Engineer: The target is a DUF433 domain-containing protein from Chloroflexota: MTLVIDVQPVPLETHKDGVVRIKGTRVTLDTVISAFLDGDTAEEIVEQYLSLELADVYAILGYYLKNRESVDKYLQKRQKQADKVRQENETHFPQSGLRERLLARQRDA

The starting design is a 94-residue minibinder: QKIDSPLQQEELAKQYRNLFKDIKKETGIDVDKVLSEEEAKKYKTKLNLLGQLLLEAEDIEDEEERNKKALDIVNEAQKYREKFLKHLEEKLSQ

Structure prediction before any mutation:
């Protein structure tokens, strides 16, 4: 029996809001690629996101490496949207100021 | 308050998951070396879980129920994040 090599679709889908997510999940392409570029392995990404399958993460990273220009353009547009949302979220759910907060404690010691 | 946008939920979930990384990047502090490995893993695991639950709340069809669930999750995550930061601060001051 010979191994049949079929074309397999990348496990990505564009939702109605124009956001690309991992098929069957709410996890965005942005999230996976950002983690990868920060140095996370596919295994580390799957550990952090319970809904992801390892094979899907590897397929998505392979797709990114083969399609960097188009994916980077998409992600740049997404980053502009994300920056606006982070500013809005900061008003109600503060996340910033970690440097000042944590380094002040080291000086006390 | 409302947390109605998938983008808002996605950005908060990322921030909860990336908290240790953001601390390392902004301060140089390695949480895994300041807290015990077991304690650090416990905080990281629950923050990741809360972030995942926030994303999954979008599957709730009823808008009012969806908003309430998302806000409850974010409030719990913010409280747990504060608990973690206070614990980390305590260890740093020793």
């Amino acid at each position: 029996m010979t191994l049949v090599i079929d074309v397999q679709p990348v496990p990505l889908e564009t939702h109605k809001d124009g956001v690309v997510r991992i098929k069957g999940t709410r996890v965005t392409l942005d999230t996976v690629i950002s983690a990868f570029l920060d140095g996370d392995t596919a295994e580390e990404i799957v550990e952090q996101y319970l809904s992801l399958e390892l094979a899907d993460v590897y397929a998505i990273l392979g797709y990114y490496l083969k399609n960097r220009e188009s994916v980077d353009k998409y992600l740049q547009k997404r980053q502009k949207q994300a920056d606006k949302v982070r500013q809005e979220n900061e008003t109600h759910f503060p996340q910033s100021g970690l440097r000042e907060r944590l380094l002040a404690r080291q000086r006390d010691a | 308050q409302k947390i109605d946008s998938p983008l808002q939920q996605e950005e908060l979930a990322k921030q909860y998951r990336n908290l240790f990384k953001d601390i390392k990047k902004e301060t140089g502090i390695d949480v895994d070396k300041v807290l015990s490995e077991e304690e650090a893993k416990k905080y990281k695991t629950k923050l990741n879980l809360l972030g995942q639950l926030l994303l999954e709340a979008e599957d709730i069809e009823d808008e009012e129920e969806r908003n309430k669930k998302a806000l409850d999750i974010v409030n719990e995550a913010q409280k747990y994040r504060e608990k973690f930061l206070k614990h980390l601060e305590e260890k740093l001051s020793q």

How does it sit?

Analyst: Binder helix 1 runs along target V85 and N89 toward L102. Helix 2 reaches target R26 and S51, and helix 3 follows the target from F93 to Q106. Every structure and binding verdict here is a prediction, not a measurement.

Engineer: What does R17I/E58L do? Binder R17 in helix 1 rests against target Y49, and E58 in helix 2 against target R26.

Analyst: It is predicted to bind better and becomes the running best. I17 contacts target Q48 and Y49, L58 stays against R26, and binder N18 gains a hydrogen bond to Y49. Isoleucine may suit the aromatic ring, though either swap could be responsible.

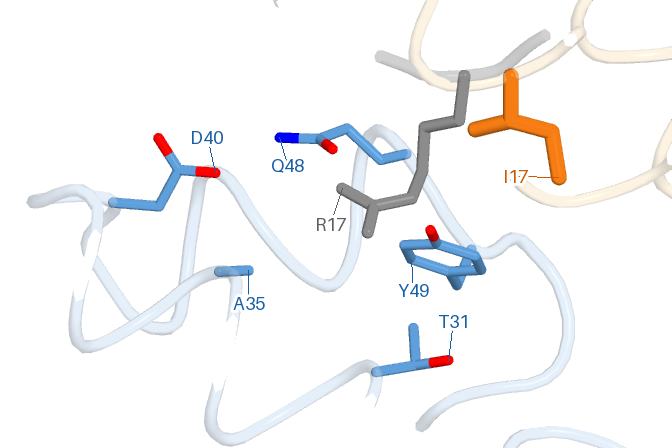
R17I beside target Q48 and Y49, with the old side chain gray, the new one orange and target residues blue. The close-ups each come from a single predicted structure, whose polar contacts are dashed; the text follows the consensus of the predictions, so the two can differ.

Engineer: And E10W/K21A, in helix 1? E10 forms salt bridges with target R21 and R26, while binder K21 pairs with target D40 and hydrogen-bonds to Q48.

Analyst: Predicted binding is about the same, so neither is kept. W10 spreads over target R26, V27, T28, T31 and Y49, while A21 has no lasting contact. New packing may offset the lost charge pairs.

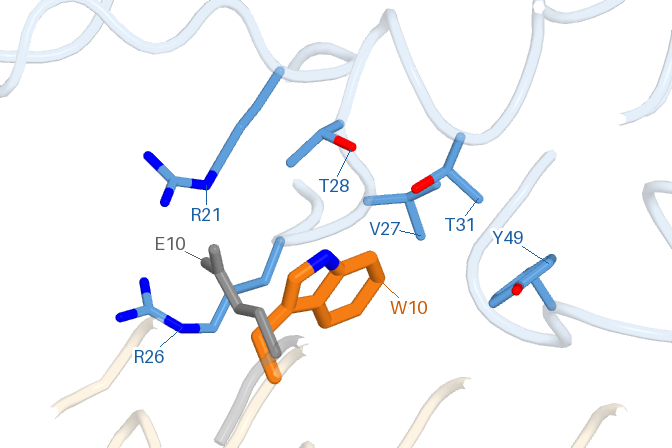
E10W with target R21, R26, T28 and Y49.

Engineer: What about T27F/L92W? T27 in helix 1 touches target R99, L102 and L103; L92 in helix 3 touches target L102, R105 and Q106.

Analyst: That is a predicted loss, and both are dropped. F27 adds target Q106, W92 loses it, and binder L12 and Q15 leave target Q95. The larger rings may displace helix 1.

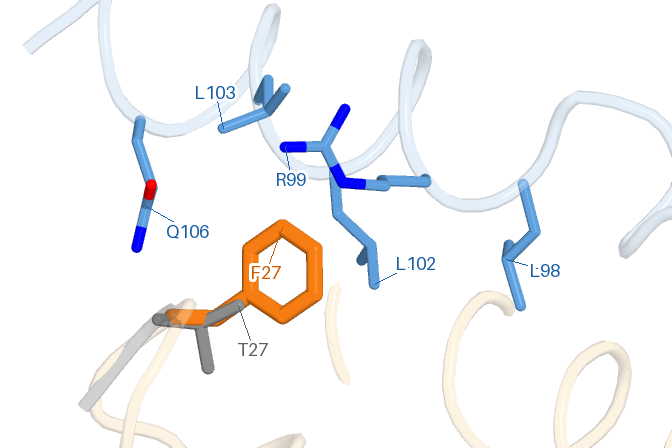
T27F with target R99, L102, L103 and Q106.

Engineer: How does K14H/E82D fare? K14 in helix 1 bonds to target T28 and D30, near R78. E82 in helix 3 pairs with target R101.

Analyst: Predicted binding is far weaker, and the running best stands. No reliable bound arrangement emerges. Mostly neutral histidine and shorter aspartate could each weaken a salt bridge.

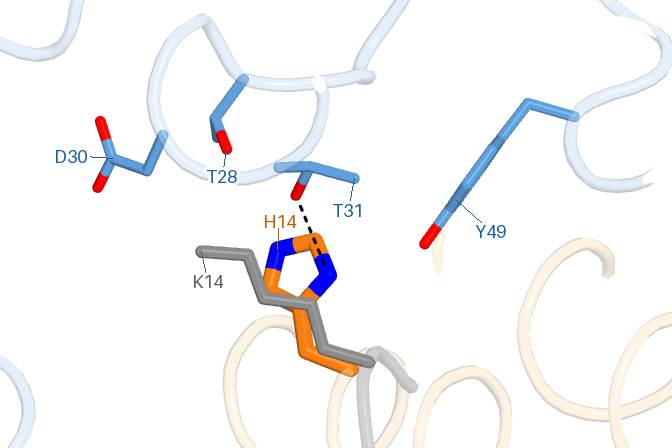
K14H with target T28, D30 and T31.

Engineer: And E10K/L55F? E10 pairs with target R21 and R26, and L55 in helix 2 leans on that same R26.

Analyst: It is computed to be strongly unfavorable and is discarded. The binder's placement is uncertain. Lysine facing arginines suggests repulsion, but the bulkier phenylalanine may contribute.

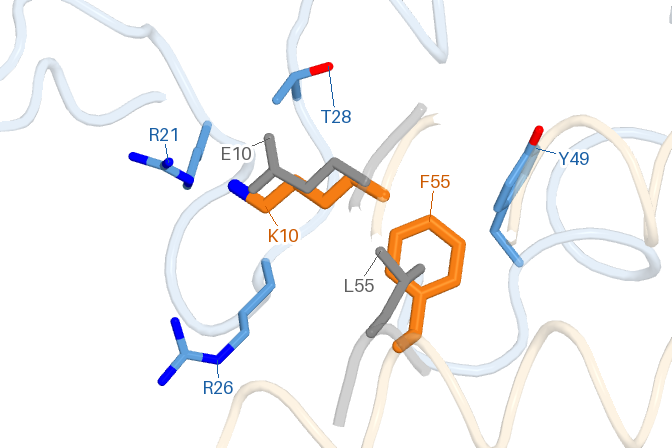
E10K/L55F with target R21, R26 and Y49.

Engineer: What of E11R/L85I? E11 in helix 1 touches target A82 and V85 and pairs with R86. L85 in helix 3 meets target L98 and R101.

Analyst: A large predicted loss rules it out, leaving no dependable geometry. Reversing the charge may repel target R86, and isoleucine's branch near the backbone may fit poorly.

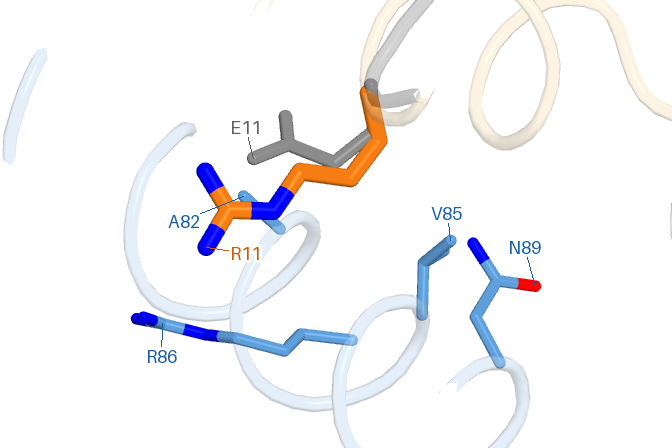
E11R with target A82, V85 and R86.

Engineer: What happens with I17R/R81K? I17 touches target Q48 and Y49. R81 in helix 3 hydrogen-bonds to the backbone of target P94 and Q95, and to the Q95 side chain.

Analyst: It is predicted to bind far worse and is not kept. Its contacts cannot be trusted. The starting design tolerates R17, so suspicion falls on lysine failing to reproduce arginine's spread of hydrogen bonds at 81, though that swap is not isolated.

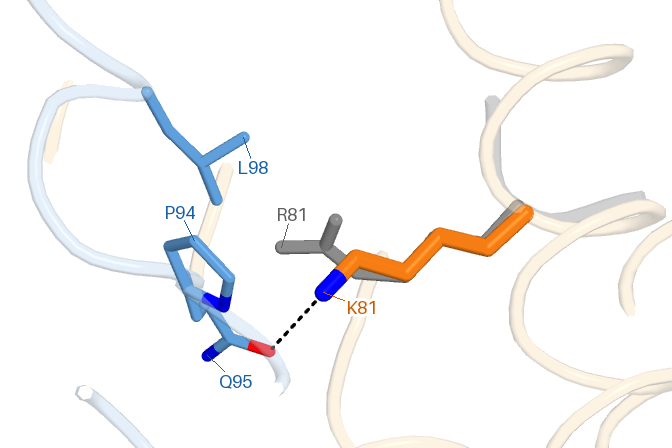
R81K with target P94, Q95 and L98.

Engineer: And E26Q/D59N? E26 in helix 1 touches target L98 and bonds through its backbone to R99. D59 in helix 2 grazes target R26.

Analyst: The pair is predicted to boost binding and joins the running best. Both positions keep their contacts, so these do not explain the gain. Elsewhere, binder K21 gains a salt bridge to target D38, and binder Q52 a hydrogen bond to the target L50 backbone, so the effect may be indirect.

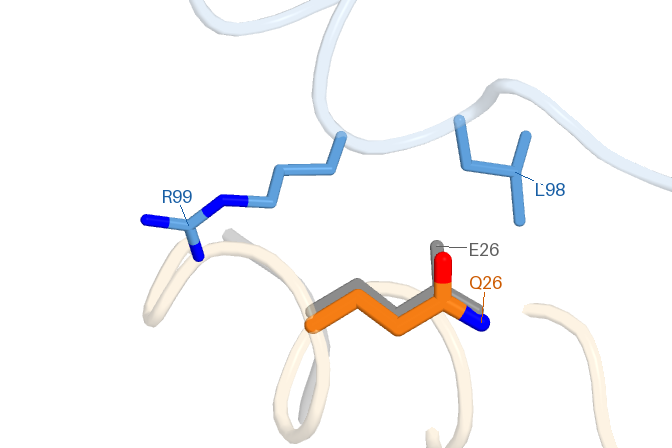
E26Q with target L98 and R99.

Engineer: How about Q1Y/R81F? Q1, in the opening loop, brushes target H92 and F93, and R81 bonds to target P94 and Q95.

Analyst: Predicted binding is much weaker, so both are dropped. No convincing complex forms. Phenylalanine cannot supply arginine's hydrogen bonds, a plausible cause, although Q1Y may matter too.

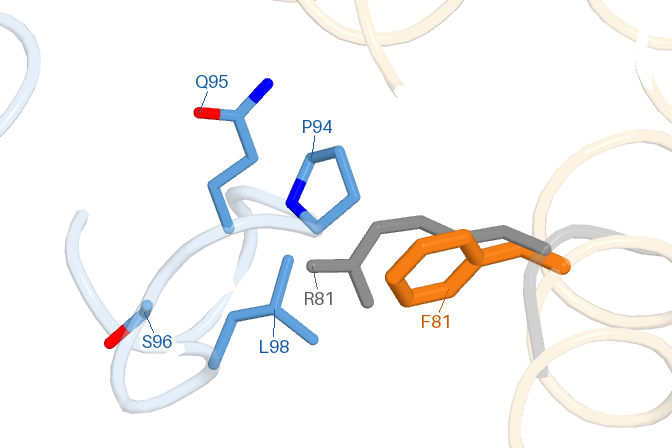
R81F with target P94, Q95 and S96.

Engineer: And Q52Y/E82P? Q52 in helix 2 bonds to the backbone of target Q48 and L50 and lies against Y49 and L50. E82 pairs with target R101.

Analyst: This design is computed to be highly unfavorable and is set aside. Its position on the target is unresolved. Proline removes the charge and may distort helix 3, while tyrosine may crowd the target backbone.

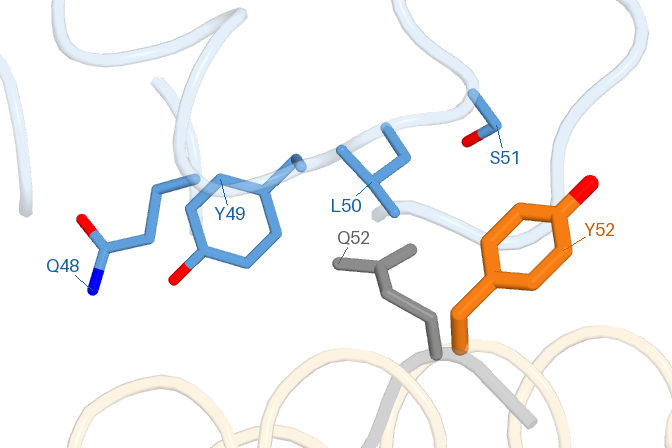
Q52Y with target Q48, Y49 and L50.

Engineer: What does P6E/Q52N do? P6, early in helix 1, only skims target R26, and Q52 has those same backbone bonds.

Analyst: It brings a large predicted gain and becomes the running best. E6 forms a salt bridge with target R26. N52 keeps the bonds to target Q48 and L50 but leaves Y49. The added charge pair and a more compact amide could both help.

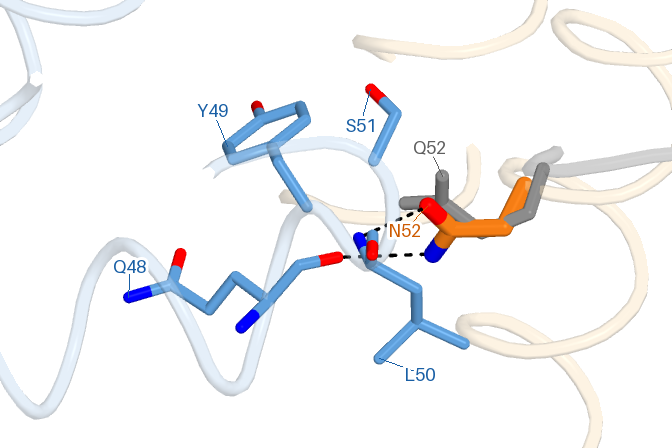
Q52N with target Q48, Y49 and L50.

Engineer: And Q1M/E89D? Q1 now rests on target H92 and F93. E89 in helix 3 pairs with target R101 and touches R105.

Analyst: These swaps are predicted to diminish binding sharply, and neither stays. There is no trustworthy placement to inspect. Aspartate may be too short for target R101, but the methionine could share the blame.

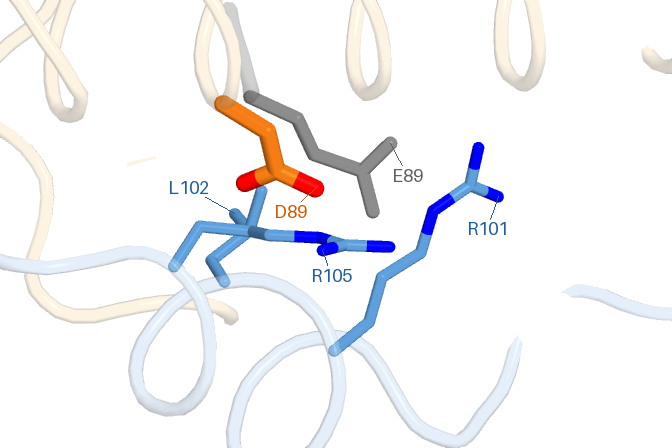
E89D laid onto the earlier design's pose, with target R101, L102 and R105.

Engineer: What about L7A/D32K? L7 in helix 1 touches target V85, while D32, in a binder loop, has no persistent contact.

Analyst: Predicted binding is essentially unchanged, and the running best stays. A7 still reaches target V85 and K32 remains unengaged, suggesting that leucine's bulk is dispensable here.

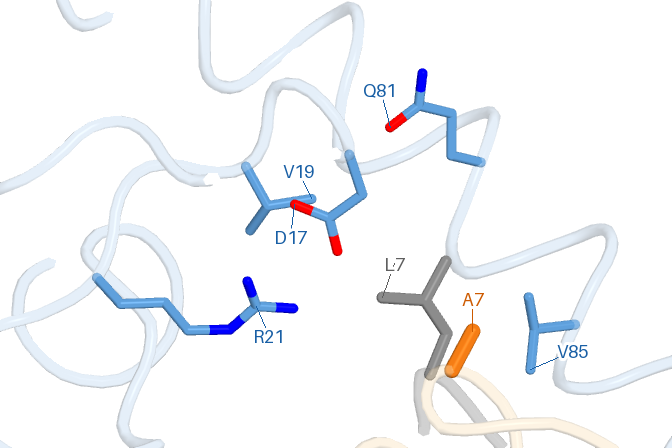
L7A with target V19, Q81 and V85.

Engineer: How does E11V/E89Y do? E11 pairs with target R86, though near the like-charged D30, and E89 pairs with target R101.

Analyst: It is predicted to bind much worse and is discarded. V11 touches target A82, V85 and R86, while Y89 only grazes R101, L102 and R105. Their salt bridges vanish, as does binder K14's with target D30, so lost charge pairing is a likely cause.

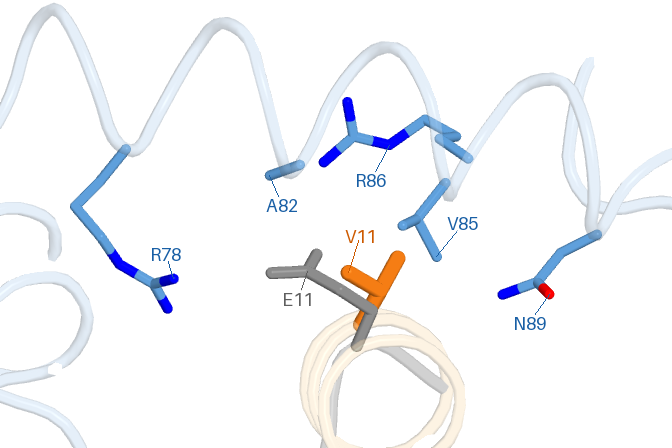
E11V with target A82, V85 and R86.

Engineer: And L19Y/Q94N? L19 in helix 1 sits against target L98; Q94, at the binder's tip, has no stable partner.

Analyst: The pair is computed to be unfavorable and is dropped. Y19 still meets target L98 and N94 stays free, but binder Q26 loses L98, and binder Q8 shifts a hydrogen bond from target N89 to E88. Tyrosine may nudge helix 1 aside.

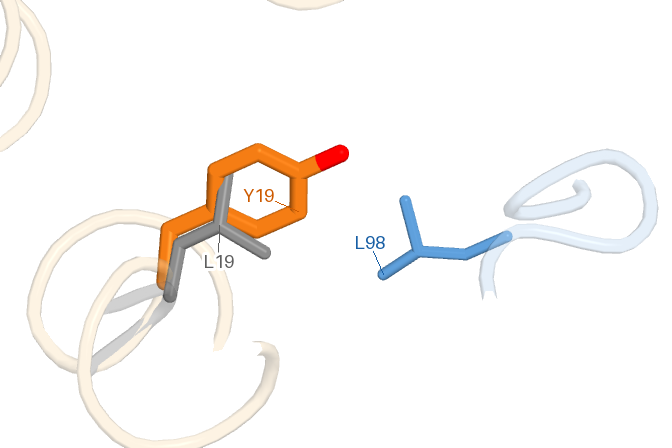
L19Y with target L98.

Engineer: What of N48D/L92F? N48 in helix 2 bonds to the backbone of target Q48, and L92 contacts target L102, R105 and Q106.

Analyst: Predicted binding stays roughly level, so neither is adopted. D48 merely brushes target Q48, and F92 keeps R105 and Q106 but loses L102. The contacts do not explain why these losses are tolerated.

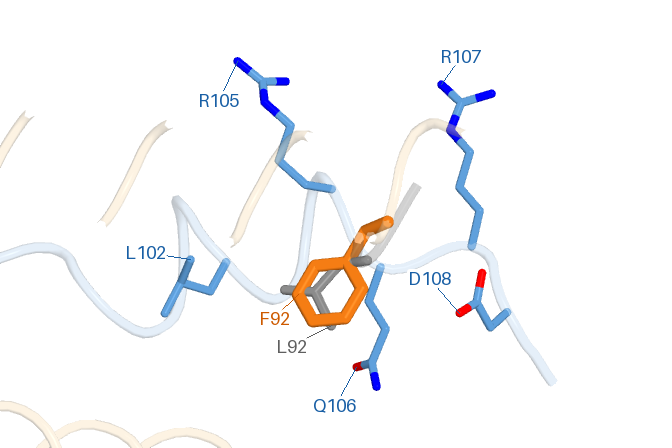
L92F with target L102, R105 and Q106.

Engineer: Which design is best overall?

Analyst: The one carrying P6E/R17I/E26Q/Q52N/E58L/D59N, predicted to bind far better than the start: QKIDSELQQEELAKQYINLFKDIKKQTGIDVDKVLSEEEAKKYKTKLNLLGNLLLEALNIEDEEERNKKALDIVNEAQKYREKFLKHLEEKLSQ

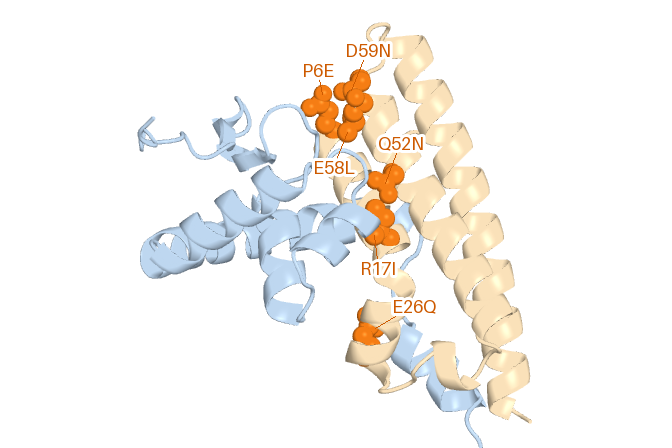
The final complex, with the target pale blue, the binder pale orange and side chains that differ from the start as orange spheres.

Engineer: So what does this target want from a binder?

Analyst: The predictions favor glutamates facing its arginines: binder E6 at target R26, E10 at R21 and R26, E11 at R86, and E82 and E89 at R101. Lysines answer its acids, with binder K14 at target D30 and K21 at D38 and D40. They also favor hydrogen bonds to the target backbone, from binder R81 to P94 and Q95, and from a small amide at binder 52 to Q48 and L50.

Moderately sized nonpolar side chains supply packing: binder I17 on target Y49, binder L12, L71 and V74 around target F93, and binder L19, I23, L85 and L88 along target L98 and L102.

Since the swaps come in pairs, advice on single positions is inference. The predictions argue against reversing or shortening those glutamates, replacing binder K14 or R81, or putting proline in helix 3. Aromatic rings appear in predicted losses at binder 1, 19, 27, 52, 55 and 89, and even the tolerated W10 and F92 come with no predicted gain.